# Designing a minibinder for an HTH merR-type domain

This site on a bacterial HTH merR-type domain-containing protein poses a mixed chemical problem: charged side chains sit beside tyrosines, leucines and exposed backbone, and a binder must complement them all at once. All structures and binding outcomes here are computed, not measured.

Target: MSVRTIRIGELSRRSGVSHRLLRYYEEQGLLRPQRRPSGYREYPSSDVAVVRRIRGLLAAGLSTATISSVLPCIRDDGERLVPTCPDLIAQLRRERDRLDQAIEDLTTSRRALDTVISAAPSTPS

Starting 92-residue minibinder: GPEAARIAARLTRELRRVARDSIRALKELNAEDPESEEADREFHRLANELFRALDRLSALLSRYAANPGAVVVLKHELEQRFRDSFLPGANN

Predicted structure:
């Protein structure tokens, strides 16, 4: 059975990522298109989902090196990324906890600033 | 104390400047001929250098910043600006 393939223009349109960024992902080992004799890249149509997974994992704070190692552990059900490997789930939980701590730190700073502002006299302008 | 705050402020400005200037240059490369292998090589080189600089500067900033969480959020913000800059139809 032939794998359905698409060209870089269609991949770019469907994944929301520019041609040049897609080639950067290839250089980083995240995509492995085949080259036609003419030199053009062909991607399996499933690479639309792979690019979506890469974007989601980057947004979660993972490096491209880490993403390369964990992509087989990610399923895309059309709405969200579904992690399937225990090590990936643990790593994602650590990144979430890191972000939660960062948010808490910023919230503390905001509250301190609010206290200072609320002590300021009313300013006529 | 006060020296650390001064260093943190300087590092924050440098981190934002590096990201801004690198993303501007990457946008110019992204607009070049899609078939240019030279533009691809430069894009790859500059993108790699940007992420290495973000890692190094944010790690250094974390040693001096009064609020380590703010450094995490800043780095995340700058990485997101990179990703958003190369969406089809983006005019920023």
């Amino acid at each position: 059975m032939s794998v359905r393939t698409i060209r870089i223009g269609e991949l770019s349109r469907r994944s929301g990522v520019s041609h040049r960024l897609l080639r950067y992902y290839e250089e980083q080992g995240l995509l492995r298109p085949q080259r036609r004799p003419s030199g053009y890249r062909e991607y399996p149509s499933s690479d639309v989902a792979v690019v979506r997974r890469i974007r989601g994992l980057l947004a979660a704070g993972l490096s491209t090196a880490t993403i390369s190692s964990v992509l087989p552990c990610i399923r895309d059900d059309g709405e969200r990324l579904v992690p399937t490997c225990p090590d990936l789930i643990a790593q994602l939980r650590r990144e979430r906890d890191r972000l939660d701590q960062a948010i808490e730190d910023l919230t503390t700073s905001r509250r301190a600033l609010d206290t200072v502002i609320s002590a300021a006299p009313s300013t006529p302008s | 104390g006060p020296e650390a705050a001064r260093i943190a402020a300087r590092l924050t400005r440098e981190l934002r400047r590096v990201a801004r200037d690198s993303i501007r240059a990457l946008k110019e490369l992204n607009a070049e001929d899609p078939e240019s292998e030279e533009a691809d090589r430069e894009f790859h080189r500059l993108a790699n250098e940007l992420f290495r600089a973000l890692d190094r500067l944010s790690a250094l900033l974390s040693r001096y910043a009064a609020n380590p969480g703010a450094v995490v959020v800043l780095k995340h913000e700058l990485e997101q600006r990179f990703r958003d800059s190369f969406l089809p139809g983006a005019n920023n």

Each mutant changes the template, meaning the best binder so far.

1. The changes are D to G at position 40 and F to A at position 82. D40, in helix 2, salt-bridges target R20 and R23; F82, in helix 3, rests against target L21. Grafting these onto the template greatly loosens its predicted grip. No reliable pose emerges, perhaps because both charge pairing and hydrophobic bulk are removed.

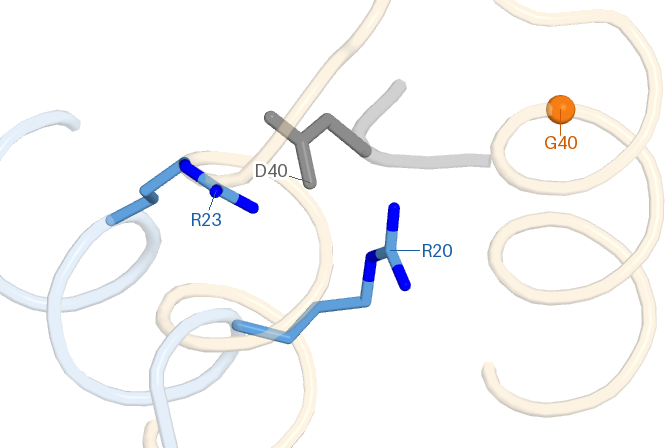
D to G at position 40, overlaid on the template pose near R20 and R23, with old side chain gray, new orange and target residues blue. Throughout, dashed lines are the polar contacts of just the one model drawn; the text follows the consensus of the predictions, so the two can differ.

2. Next come D to Q at position 33, whose loop backbone hydrogen-bonds to target R20, and D to L at position 40, the arginines' partner. According to the prediction, this mutant binds far worse than the template. Its placement is uncertain, but leucine cannot form salt bridges, a likely cost.

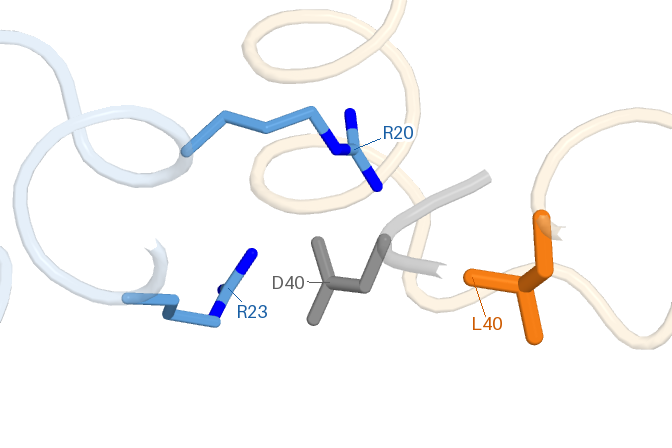
D to L at position 40, overlaid near target R20 and R23.

3. This mutant carries E to W at position 32 and G to Q at position 69, whose backbones hydrogen-bond to target R20 and D105 respectively. Against the target, it is predicted to perform far worse than the template. No dependable complex forms; either larger side chain might obstruct a close backbone approach.

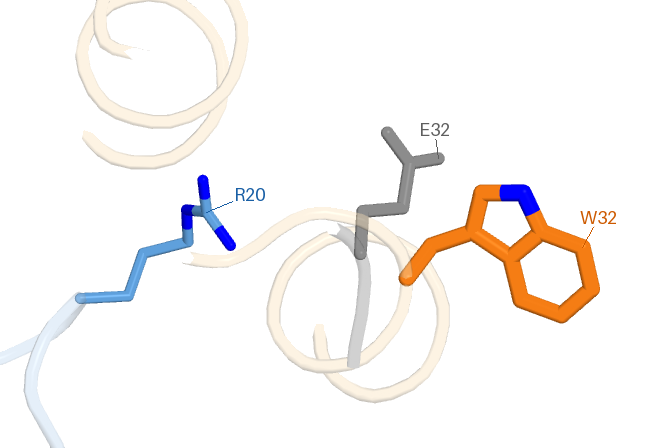
E to W at position 32, overlaid near target R20.

4. Two loop residues change: E to F at position 35 and L to R at position 87. E35 has no steady partner, and L87 grazes target G16 and R55. Adding these greatly weakens the template's predicted hold. The pose is unresolved, and the old contacts do not explain the loss.

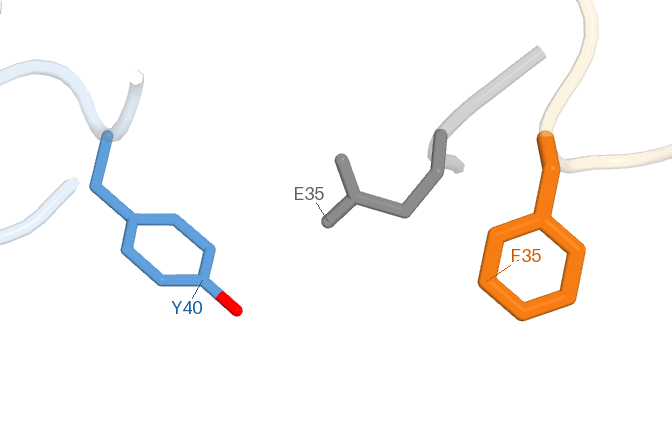
E to F at position 35, overlaid near target Y40.

5. L to D at position 29 accompanies V to Q at position 72. L29, in helix 1, bonds through its backbone to target R20; V72 lies against target A102. The prediction has this mutant binding far worse than the template, with no settled pose. Both positions may need nonpolar side chains.

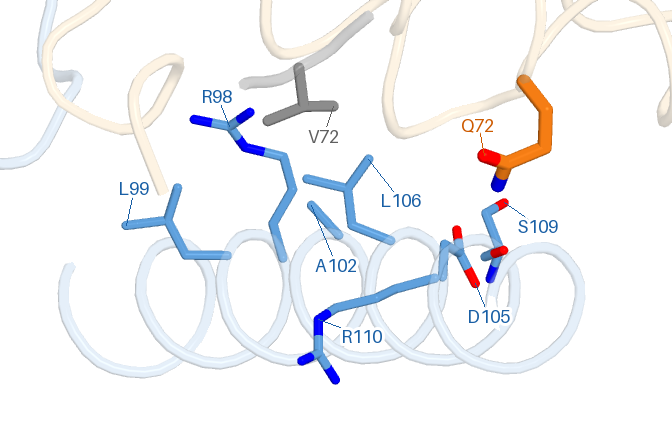
V to Q at position 72, overlaid near target A102, D105 and L106.

6. E to R at position 32 joins D to A at position 40. Both old residues engage target R20, and D40 also reaches R23. Predicted performance falls far below the template's. No trustworthy pose results, and the missing carboxylate at position 40 is again a suspect.

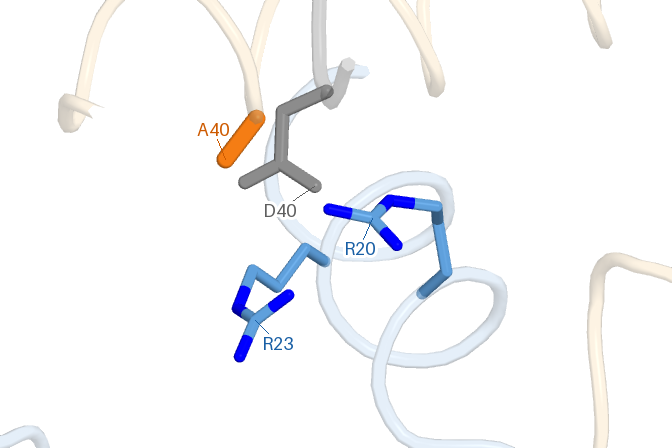
D to A at position 40, overlaid near target R20 and R23.

7. The changes are L to E at position 29, a backbone partner of target R20, and V to N at position 73, which brushes target L106. Grafting them on greatly loosens the template's predicted grip. The pose is undetermined; replacing nonpolar helix residues might disturb the binder's own packing.

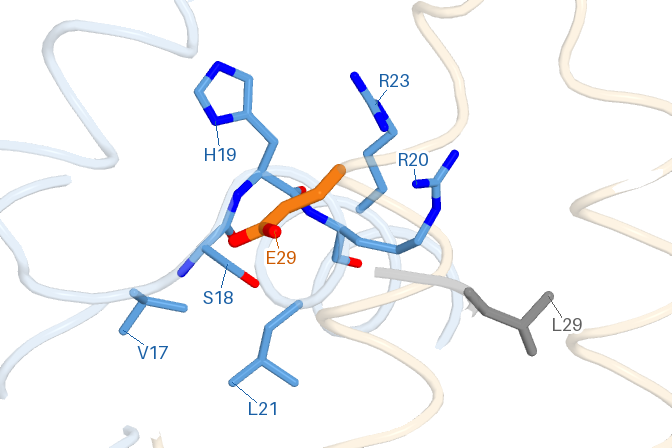
L to E at position 29, overlaid near target S18, R20 and L21.

8. N to D at position 67 comes with R to K at position 83. N67 hydrogen-bonds to target S109 and the D105 backbone, while R83 leans on target L58. According to the prediction, binding is far worse than the template's. No clear pose survives, possibly because the new aspartate loses a hydrogen-bond donor and repels target D105.

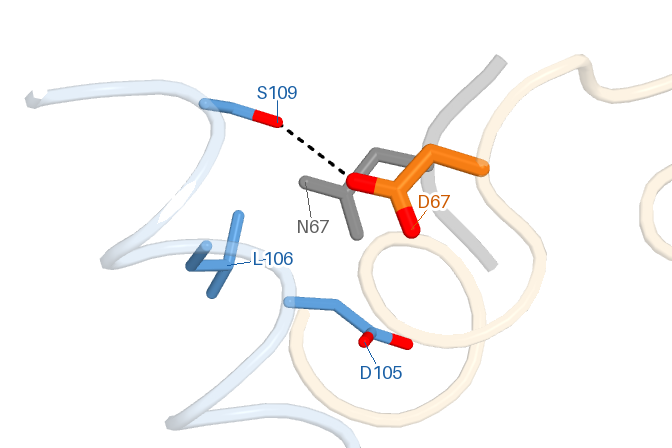
N to D at position 67, with target D105, L106 and S109.

9. A to G at position 39 and A to M at position 70 alter helix residues that skim target R20 and L106 respectively. This mutant is predicted to perform about on par with the template, which stays. G39's backbone bonds to target R20 and M70 meets L106, but other hydrogen bonds around target R20 and S18 come and go, perhaps cancelling any gain.

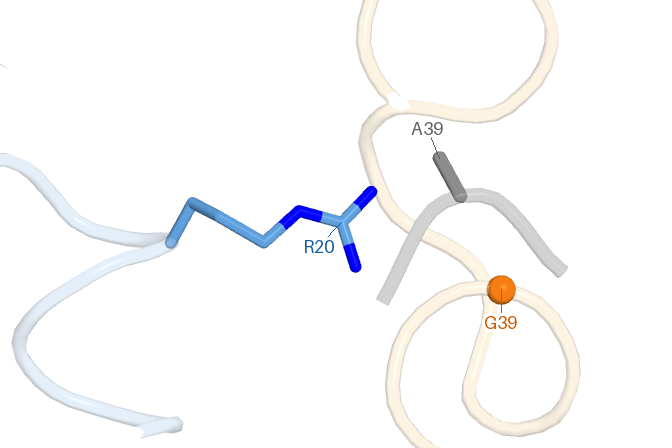
A to G at position 39, with target R20.

10. N to Y at position 30 replaces a hydrogen-bond partner of target S18, and D to E at position 40 lengthens the acid facing target R20 and R23. Together they greatly weaken the template's predicted hold, leaving no reliable pose. Charge is preserved, so glutamate's reach or tyrosine's bulk may be responsible.

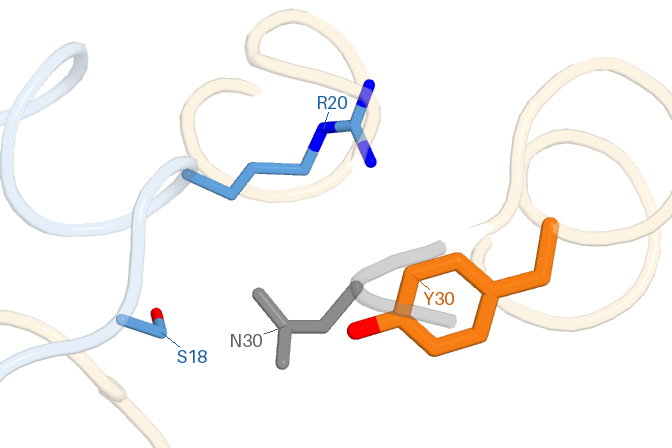
N to Y at position 30, overlaid near target S18 and R20.

11. E to W at position 32 is paired with A to Y at position 39. E32's backbone bonds to target R20, which A39 only grazes. The prediction puts binding far below the template's. Placement is unresolved; large rings may crowd the space around that arginine.

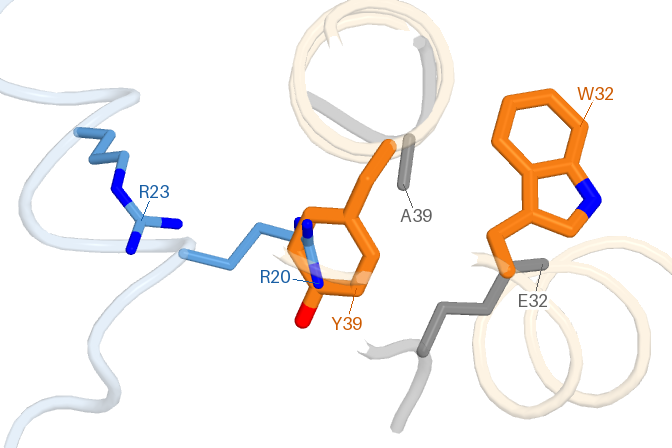
A to Y at position 39 and E to W at position 32, overlaid near target R20 and R23.

12. E to R at position 32, target R20's backbone partner, accompanies L to G at position 87, which brushes target G16 and R55. This mutant is predicted to outperform the template and replaces it. R32 keeps the backbone bond, G87 skims target G16, V17 and S18, and binder P88 leaves V17. These contacts do not explain the gain, but tolerance of R32 further implicates position 40 in mutant 6.

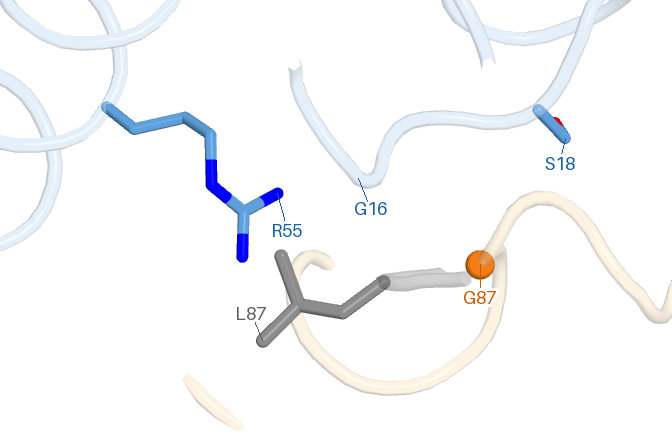
L to G at position 87, with target G16, S18 and R55.

13. The changes are S to D at position 36, whose loop backbone bonds to target R20, and H to F at position 44, which lies against target Y24 and E27. Grafting them on improves the predicted grip, giving a new template. D36 retains the bond, and F44 adds target R23 to the old contacts. Extra negative charge near the arginines, better ring packing, or both could help.

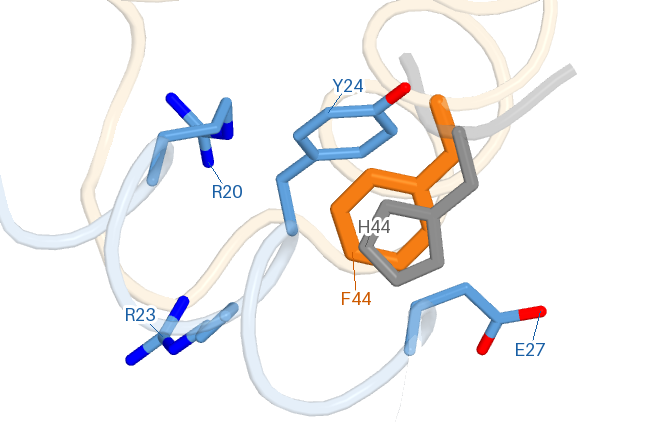
H to F at position 44, with target R20, R23, Y24 and E27.

14. D to S at position 40 joins R to M at position 83. D40 bridges target R20 and R23; R83 now touches target L58 and A59 and bonds to L58's backbone. According to the prediction, this mutant binds worse than the template. S40 hydrogen-bonds to R20, M83 keeps only the L58 packing, and binder E37 pairs with R23, apparently too little compensation.

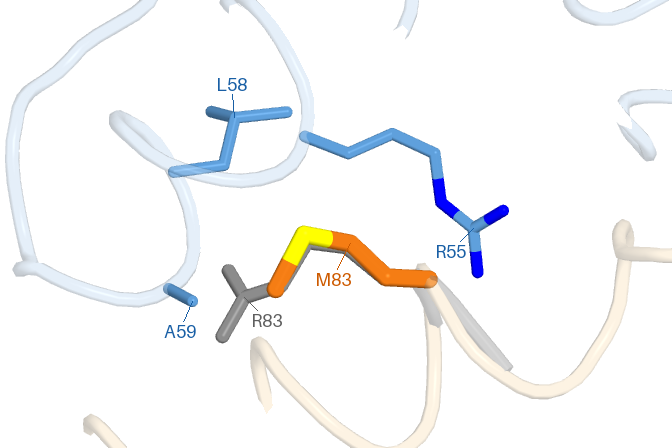
R to M at position 83, with target R55, L58 and A59.

15. N to L at position 30 comes with D to R at position 40. N30 bonds to target S18 and, through its backbone, R20; D40 pairs with the target arginines. Predicted performance is far below the template's, without a dependable pose. Repulsion between arginines is a plausible contributor.

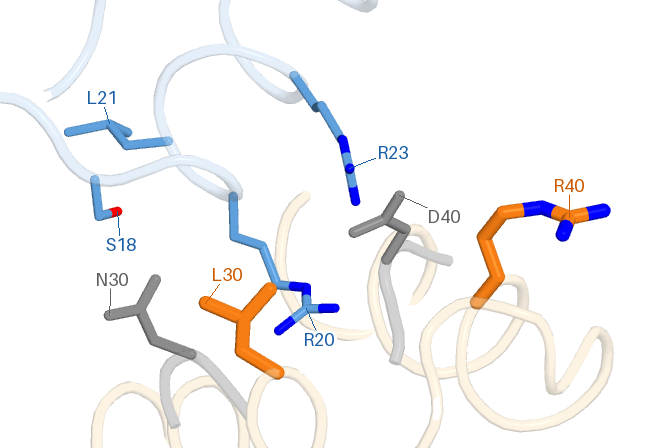
D to R at position 40 and N to L at position 30, overlaid near target S18, R20 and R23.

16. N to I at position 30 replaces target S18's partner, and F to L at position 43 replaces a ring resting on target R20 and Y24. These greatly loosen the template's predicted grip. The pose is uncertain, and either the lost amide or the lost ring could matter.

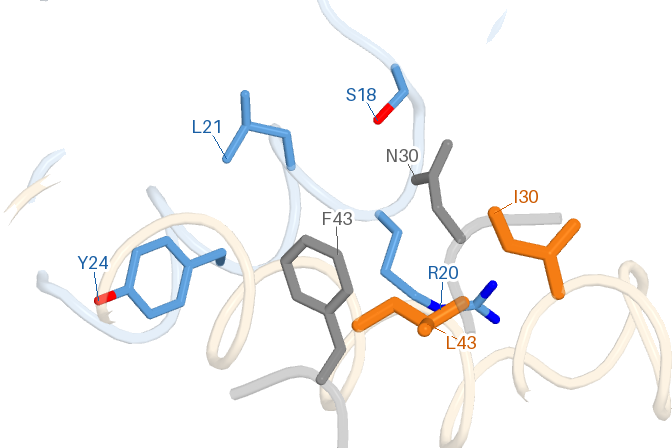
N to I at position 30 and F to L at position 43, overlaid near target S18, R20 and Y24.

17. F to L at position 51, which grazes target Y24, accompanies R to W at position 83, which contacts target L58 and A59. According to the prediction, this mutant binds better than the template and takes its place. L51 still grazes Y24, while W83 spreads across target L21, Y24, Y25, L58 and T64. Binder Q80 takes over the bond to L58's backbone, and F82 leaves L21. Tryptophan's broad ring probably suits this largely hydrophobic patch, though neither change is tested alone.

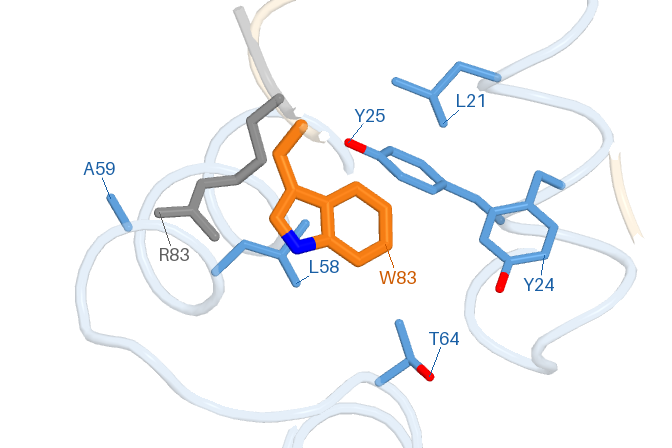
R to W at position 83, with target L21, Y24, Y25, L58 and T64.

18. G to L at position 87 and P to I at position 88 alter a loop where G87 skims target G16 through S18 and P88 rests on G16. Predicted performance is about level with the template, which stays. L87 meets target R55, and I88 touches G16 and V17, bonding backbone to backbone with G16. Why these additions bring no gain is unclear.

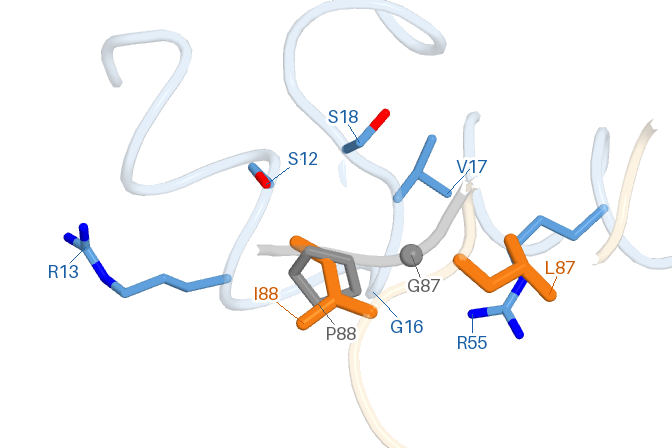
P to I at position 88 and G to L at position 87, with target G16, V17 and R55.

The best design is mutant 17, which inherits the changes of mutants 12 and 13. It has a confidently modelled interface and is predicted to bind far better than the start.

Final sequence: GPEAARIAARLTRELRRVARDSIRALKELNARDPEDEEADREFFRLANELLRALDRLSALLSRYAANPGAVVVLKHELEQRFWDSFGPGANN

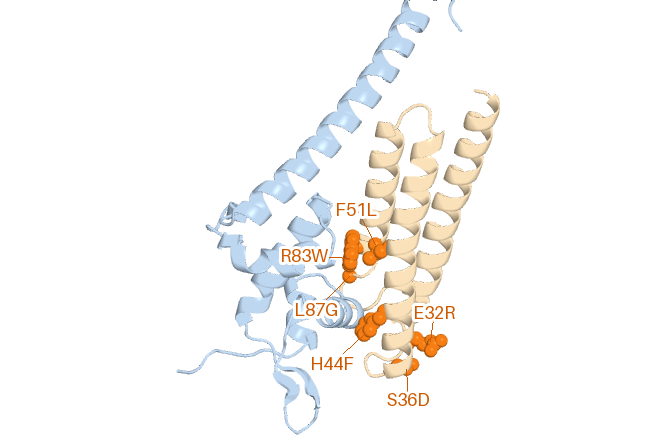
The final complex, with target pale blue, binder pale orange and side chains that differ from the start as orange spheres.

The predictions favor a binder that surrounds target R20 and R23 with aspartate at position 40 and backbone hydrogen bonds from the stretch spanning positions 29 to 36. The best design adds an acid at 36 and sets F43 and F44 against those arginines and target Y24. A large aromatic residue at 83 appears to suit the target's leucine and tyrosine patch. Binder N30, N48 and N67 supply amides for target S18, Y24 and Q28, and D105 and S109 respectively, while V72 and V73 cover target A102 and L106.

Because changes come in pairs, individual blame remains an inference. Still, every mutant that replaces D40 or N30, puts an acid at 29 or places tryptophan at 32 is predicted to bind worse, so these are the changes to avoid. Extra contacts at positions 70, 87 and 88 come with no clear predicted benefit.